Student: The target is the bacterial UPF0102 protein C8P69_1077, and the site combines strands, a helical patch and the C-terminal tail. The binder is a nanobody.

Target sequence: MRREADPRRTAAVARGRVAEGFAMLLLLAKGYRILARRWRGAGAEIDIIARRGDVVVFVEVKARASMDLAELALAAPQRRRITAAADAYLARHPHQARGHRRYDMILVSQGGWPRHIEGAFDADV

Starting nanobody: QLQLVESGGGLVQAGGSMRLSCAASRNISNVIMGWHRQAPGKQRELVAKIIDTLPLYADSVKGRFTISRDNTKNTVYLQMNSLKVEDTAVYYCAALDKRTAEKYWGQGTQVTVSS

Modelled complex:
Amino acid sequence: MRREADPRRTAAVARGRVAEGFAMLLLLAKGYRILARRWRGAGAEIDIIARRGDVVVFVEVKARASMDLAELALAAPQRRRITAAADAYLARHPHQARGHRRYDMILVSQGGWPRHIEGAFDADV
Amino acid sequence: QLQLVESGGGLVQAGGSMRLSCAASRNISNVIMGWHRQAPGKQRELVAKIIDTLPLYADSVKGRFTISRDNTKNTVYLQMNSLKVEDTAVYYCAALDKRTAEKYWGQGTQVTVSS
Repeated sequence: MRREADPRRTAAVARGRVAEGFAMLLLLAKGYRILARRWRGAGAEIDIIARRGDVVVFVEVKARASMDLAELALAAPQRRRITAAADAYLARHPHQARGHRRYDMILVSQGGWPRHIEGAFDADV
Repeated sequence: QLQLVESGGGLVQAGGSMRLSCAASRNISNVIMGWHRQAPGKQRELVAKIIDTLPLYADSVKGRFTISRDNTKNTVYLQMNSLKVEDTAVYYCAALDKRTAEKYWGQGTQVTVSS
């Protein structure tokens, strides 16, 4: 049985999918290999997991009409959930734990070029 | 491979100002620079970091502290204004190489805020 979707929720999902698409293309153009998308673990979801050389990157994608710079910093509970999910991913993929990890953010706004903020947050922050 | 040397710490009265400097041993244009602090009996915490030109601050220091960098001098600064006794800590310069994701720490500099 089909339920009618909330137009606001459907539009938000569509914006998120488009932003993730741009983020993936940006990462591929930079030479990253995509390991996973929307990976779930430890009660959280990681938008993109990618690798380039000896660095595995856990990427959060922000899809907003505008972005206040203060909103770039993830709240501490969200940072903890993402780093726990990253730990769970690496526990299940031990060969991907070799080398170093980095936590990135990709900002995709209306009409603007995507911004890749390498090292946007860390487990210690 | 990357050495960090802090300077500028010391004793200051509450309400005062102090500027910390961190000199890096090589070019920092592709390095994320930041400041952490550790008060006695507490866990080390992030104070500020700067990603390219984007500064990020802990809530406890927003509006009072300013991080800046001078890539031509391979130096990052922390301007601390309106200092409180609670700001007393050892302040550490930290770096993350964006290419390798390797982390580096300085030896720390003591900041003591007296009432």

How should I read the mutants?

Tutor: Compare each with the running best, initially the starting nanobody. Structures and outcomes alike come from computing and assessing modelled interfaces, and none is measured. Numbering runs sequentially along each chain, without an antibody scheme.

Student: What does p.Lys98Tyr do in the binder's CDR3?

Tutor: Predicted binding is far weaker. Lys98 makes a backbone hydrogen bond to target Arg102 and lies against target Glu118, forming a salt bridge. Tyrosine cannot supply that positive charge, which may be part of why the mutant has no reliable placement.

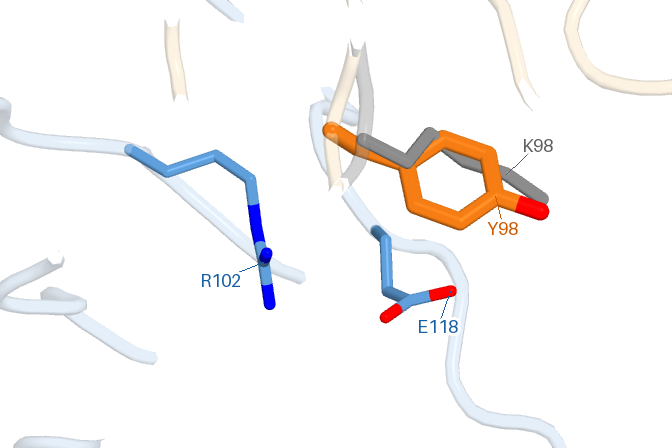
The p.Lys98Tyr mutant is laid onto the earlier pose by target Arg102 and Glu118, with the old side chain gray, the new one orange and target residues blue. The close-ups each come from a single predicted structure, whose polar contacts are dashed; a bond that most other predictions lack is treated as absent in the text.

Student: And p.Ala101Lys, in the same loop?

Tutor: It also makes predicted binding much weaker. Ala101 nestles against target Val55 and His100, where a long, charged side chain probably lacks room. The mutant's own contacts are too uncertain to confirm that.

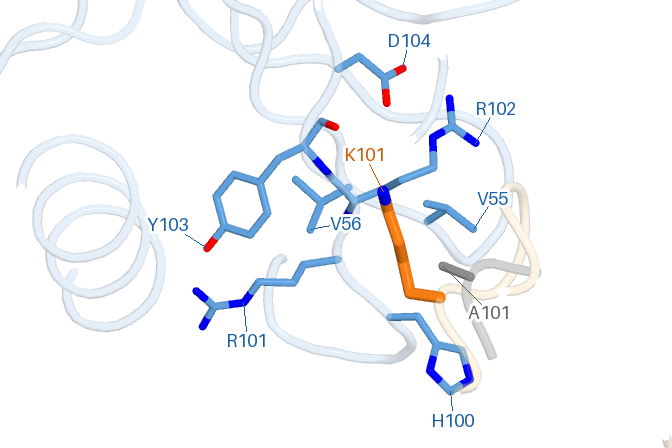
The p.Ala101Lys mutant is overlaid on the earlier pose near target Val55, His100 and Arg102.

Student: What about p.Lys49Tyr in CDR2?

Tutor: Far weaker binding is predicted, with no dependable docking. Lys49 hydrogen-bonds to the backbone of target Gly119 and Ala120. Its flexible arm and amino group suit backbone carbonyls, which a rigid ring may struggle to reach.

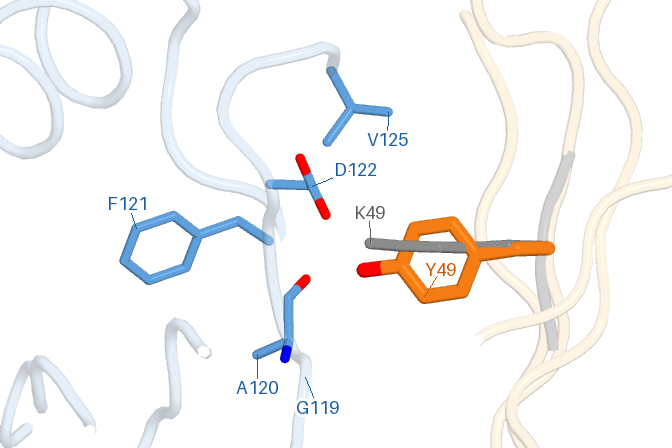
The p.Lys49Tyr mutant is set on the earlier pose beside target Gly119, Ala120 and Asp122.

Student: How does p.Thr100Leu fare in CDR3?

Tutor: Predicted binding is weaker. Thr100 only grazes target Val55 and His100, and the leucine mutant cannot be placed with confidence. Such faint contacts do not explain the loss.

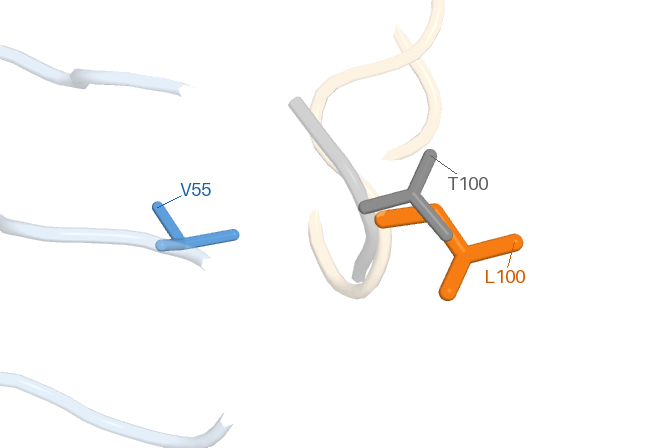
The p.Thr100Leu swap is shown with target Val55.

Student: And next door, p.Arg99Pro?

Tutor: Predicted binding is stronger, and this becomes the running best. Arg99 brushes target Val55, while proline brushes both Val55 and Arg102. Elsewhere, binder His36 replaces binder Leu46 against target Val125. With so little direct contact, proline may help by restraining the shape of CDR3.

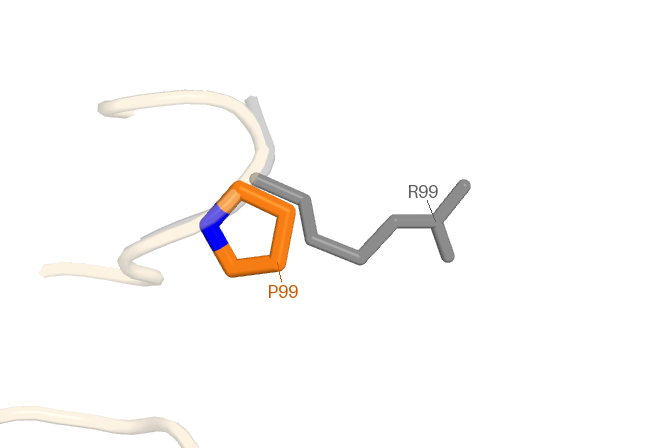
The p.Arg99Pro swap is shown with no target residue near enough to draw.

Student: With Pro99 carried forward, what does p.Lys103Pro do in CDR3?

Tutor: It gives weaker predicted binding. Lys103 forms salt bridges with target Asp122 and Asp124. The mutant docks differently, with proline against target Arg80 and Val125, and that packing apparently cannot replace the charge pairing.

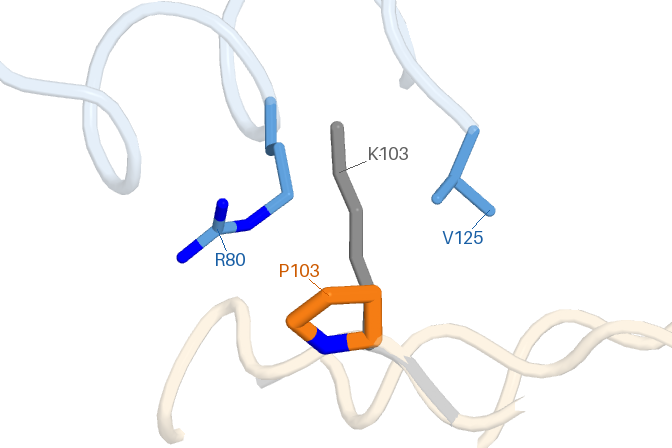
For p.Lys103Pro, the old binder is laid onto the new pose near target Arg80 and Val125.

Student: What about two CDR3 swaps together, p.Lys98Arg/p.Pro99Asp?

Tutor: The pair is predicted to bind far more weakly, and no trustworthy arrangement emerges. In the running best, Lys98 meets target Arg102 and Glu118, while Pro99 skims target Val55 and Arg102. Arginine keeps the charge but changes shape, and aspartate adds negative charge while freeing the backbone. Either could be responsible.

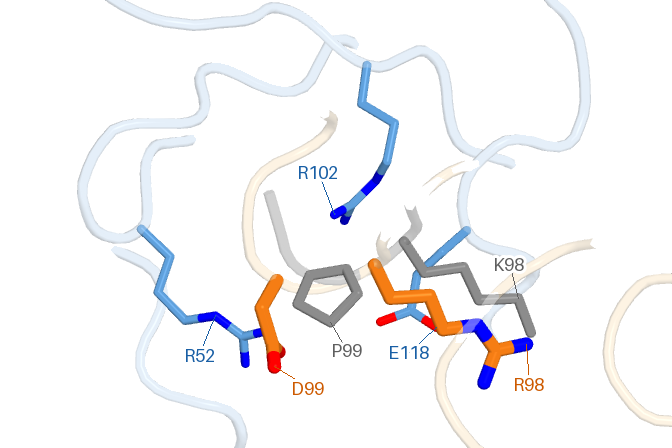
The p.Lys98Arg/p.Pro99Asp swaps appear with target Arg52, Arg102 and Glu118.

Student: How does p.Lys103Tyr compare with the running best?

Tutor: Predicted binding is much weaker, and the mutant's placement is uncertain. Like proline, tyrosine cannot form lysine's salt bridges to target Asp122 and Asp124, suggesting that this acidic tail needs a positive partner.

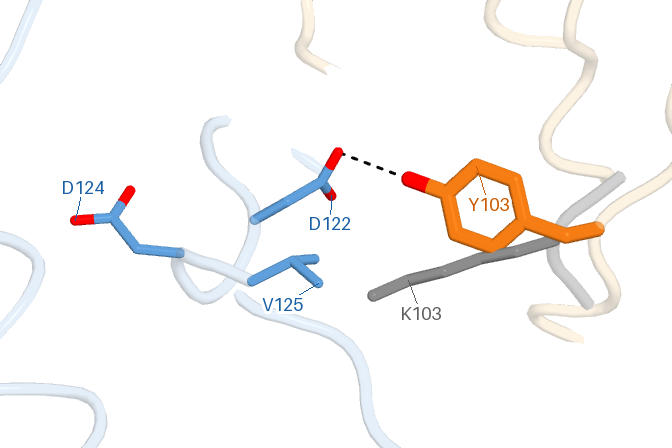
The p.Lys103Tyr swap is drawn with target Asp122, Asp124 and Val125.

Student: Back in CDR2, what happens with p.Lys49Gln?

Tutor: Binding is far weaker in the prediction, with no settled pose. Here Lys49 hydrogen-bonds to the backbone of target Ala120. Glutamine can donate hydrogen bonds, as can tyrosine, so lysine's charge and reach probably matter too.

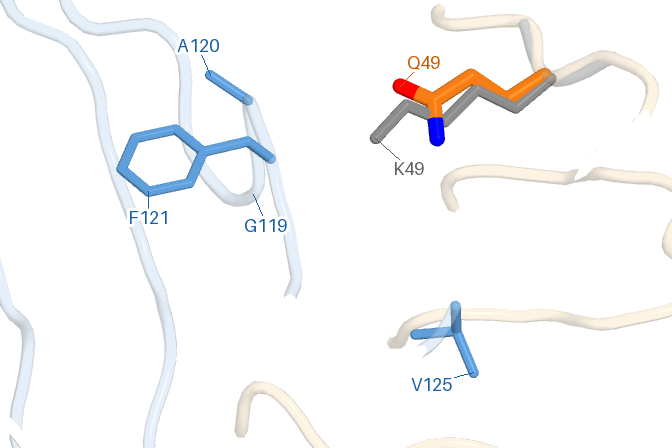
The p.Lys49Gln mutant is superimposed on the earlier pose by target Gly119, Ala120, Phe121 and Val125.

Student: And p.Pro99Val in CDR3?

Tutor: Weaker binding is predicted. Valine keeps the glancing contact with target Val55 but loses the one with Arg102. Proline outperforms both arginine and valine, which fits the idea that its ring holds the loop in a useful shape.

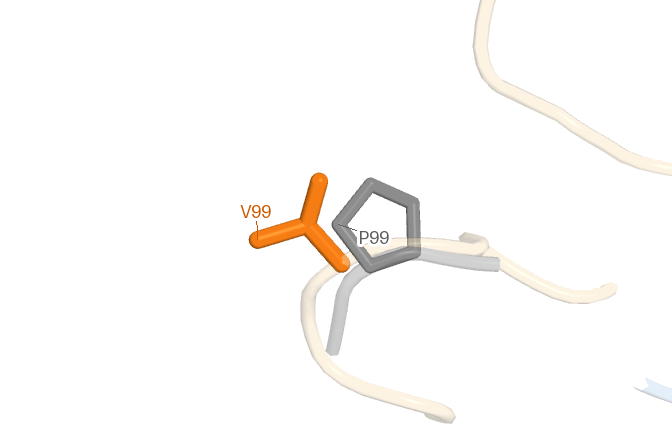
The p.Pro99Val swap appears with no target residue within drawing distance.

Student: What comes of p.Lys98Phe?

Tutor: Predicted binding becomes far weaker. Lys98 has its backbone bond to target Arg102 and rests on target Glu118, whereas the mutant finds no convincing fit. Together with the tyrosine result, this suggests that an uncharged aromatic ring suits the spot poorly.

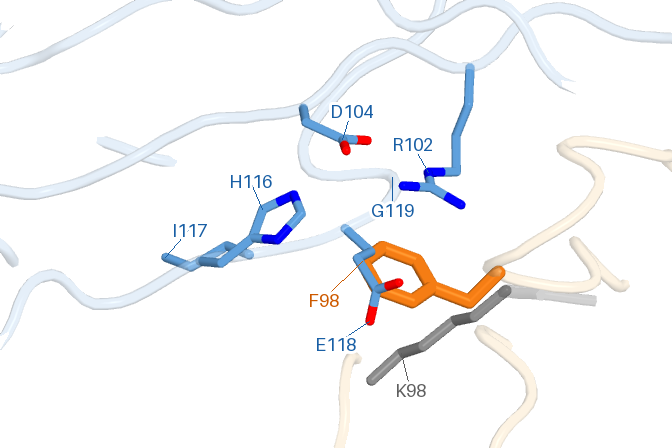
The p.Lys98Phe mutant is laid onto the earlier pose near target Arg102, Asp104 and Glu118.

Student: What does p.Ile32Val do in CDR1?

Tutor: It gives stronger predicted binding and joins Pro99 in the running best. Ile32 presses against target Gly119, while valine, one carbon smaller, only skims Glu118 and Gly119. Relief of crowding is plausible, though the contacts alone do not explain the gain.

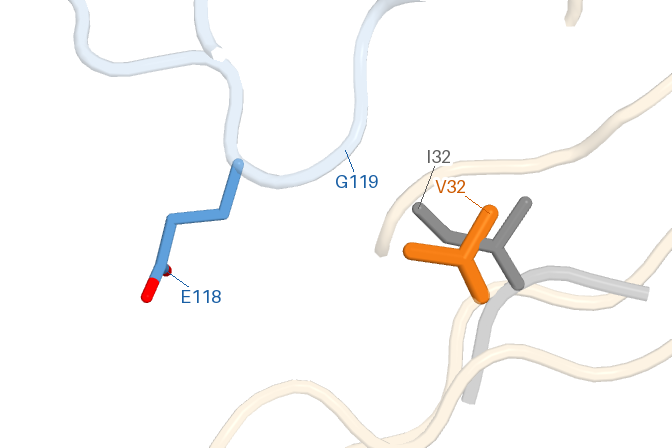
The p.Ile32Val swap is shown beside target Glu118 and Gly119.

Student: How about p.Leu56Phe/p.Thr100Lys, spanning CDR2 and CDR3?

Tutor: Together they make predicted binding much weaker, leaving the docking unresolved. Leu56 sits against target Leu72, and Thr100 lightly touches target Val55 and His100. The larger ring or the added charge might be the trouble, but their effects cannot be separated.

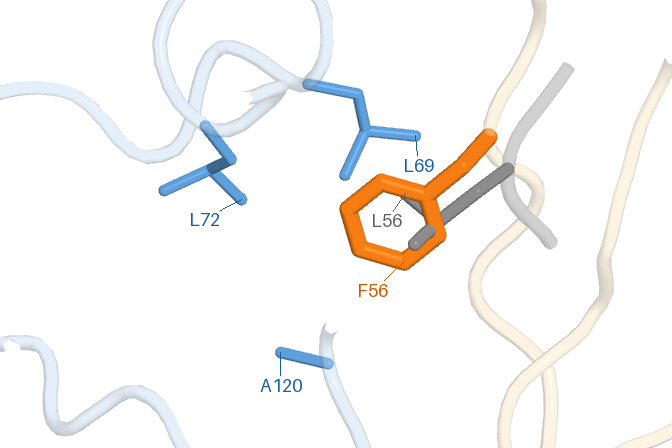
The p.Leu56Phe swap is drawn with target Leu69, Leu72 and Ala120.

Student: And p.Leu54Met in CDR2?

Tutor: Predicted binding is about the same, so Leu54 stays. Leucine contacts target Leu69, Leu72 and Ile117. Methionine keeps Leu69 and Ile117, while binder Leu46 picks up target Leu74. This greasy patch seems to accept either nonpolar side chain.

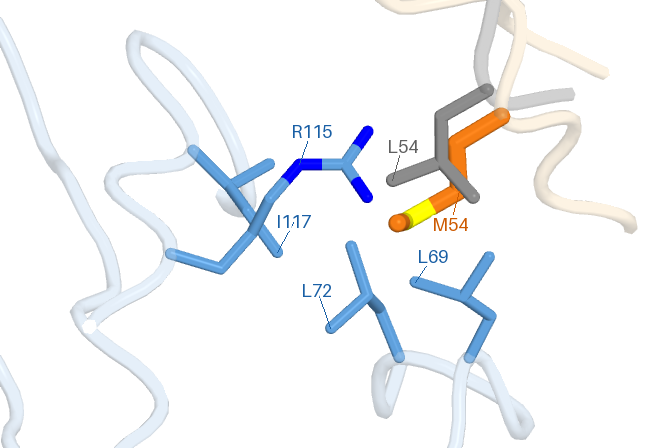
The p.Leu54Met swap appears among target Leu69, Leu72, Arg115 and Ile117.

Student: What follows from p.Ile51Val/p.Thr100Val, in CDR2 and CDR3?

Tutor: The prediction is far weaker binding, without a reliable complex. Ile51 leans on target Ile117, and Thr100 just reaches target Val55 and His100. Shortening the isoleucine could loosen packing, and removing threonine's hydroxyl could disturb the loop, but neither swap is tested alone.

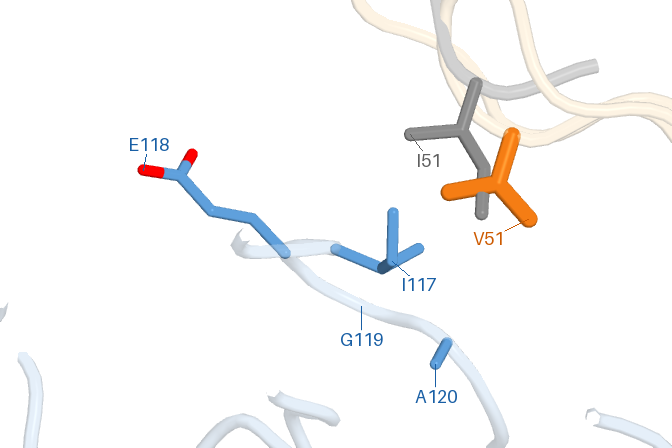
The p.Ile51Val swap is shown with target Ile117, Glu118, Gly119 and Ala120.

Student: How does p.Leu56Ile fare in CDR2?

Tutor: Predicted binding is essentially unchanged, and the running best keeps leucine. Packing against target Leu72 gives way to light contacts with Leu72, Ala73 and Ala120. Similar size and hydrophobicity probably make the exchange tolerable.

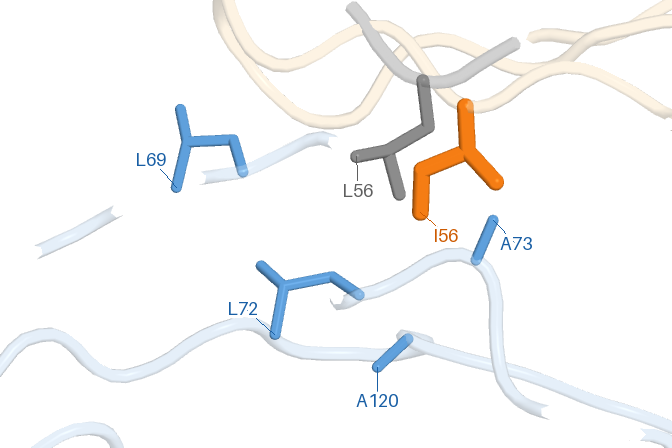
The p.Leu56Ile swap is drawn beside target Leu69, Leu72, Ala73 and Ala120.

Student: And p.Ala58Trp/p.Glu102Lys, in CDR2 and CDR3?

Tutor: Predicted binding is stronger, and both swaps enter the running best. Ala58 has no consistent target contact, whereas tryptophan reaches target Leu74 and Arg79. Binder position 102 lies against target His100 before and after, and binder His36 gains contact with target Asp124. The broad ring may add useful packing, and lysine may suit the acidic tail better than glutamate, but neither earns the credit alone.

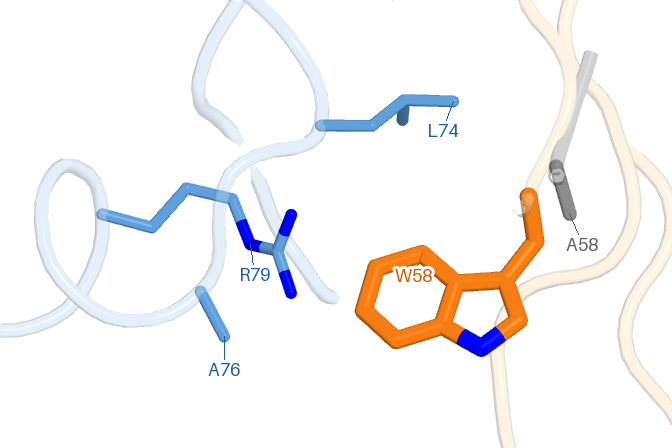
The p.Ala58Trp swap appears with target Leu74, Ala76 and Arg79.

Student: Which design is best overall?

Tutor: The one carrying p.Ile32Val/p.Ala58Trp/p.Arg99Pro/p.Glu102Lys. Its predicted binding is far stronger than the starting nanobody's, and its interface is modelled with confidence.

Final sequence: QLQLVESGGGLVQAGGSMRLSCAASRNISNVVMGWHRQAPGKQRELVAKIIDTLPLYWDSVKGRFTISRDNTKNTVYLQMNSLKVEDTAVYYCAALDKPTAKKYWGQGTQVTVSS

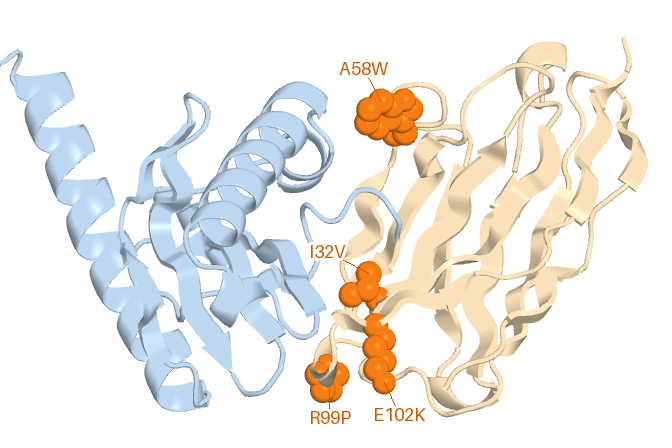
The whole final complex shows the target in pale blue, the binder in pale orange and the side chains that differ from the start as orange spheres.

Student: So what does this target want from a binder?

Tutor: The predictions favor lysine at binder positions 49, 98 and 103. In the final model, Lys49 hydrogen-bonds to the backbone of target Gly119, Ala120 and Asp122. Lys98 pairs with target Glu118 and makes a backbone bond to Arg102, while Lys103 pairs with target Asp122 and Asp124.

Around these, they favor nonpolar packing. Binder Ile51, Leu54 and Leu56 cover the patch around target Leu69, Leu74 and Ile117, with methionine tolerated at 54 and isoleucine at 56. Binder Trp58, favored together with Lys102, extends that cover to target Arg79. Binder His36, Leu96 and Trp105 gather around the end of the target's tail.

They also favor a compact valine at binder position 32, proline at 99 and a small alanine at 101. Keeping Thr100 is prudent, since every mutant that changes it has weaker predicted binding, though only leucine is tested alone. Above all, the predictions argue against putting a long, charged side chain at 101 or trading the lysines at 49, 98 and 103 for aromatic or other uncharged residues.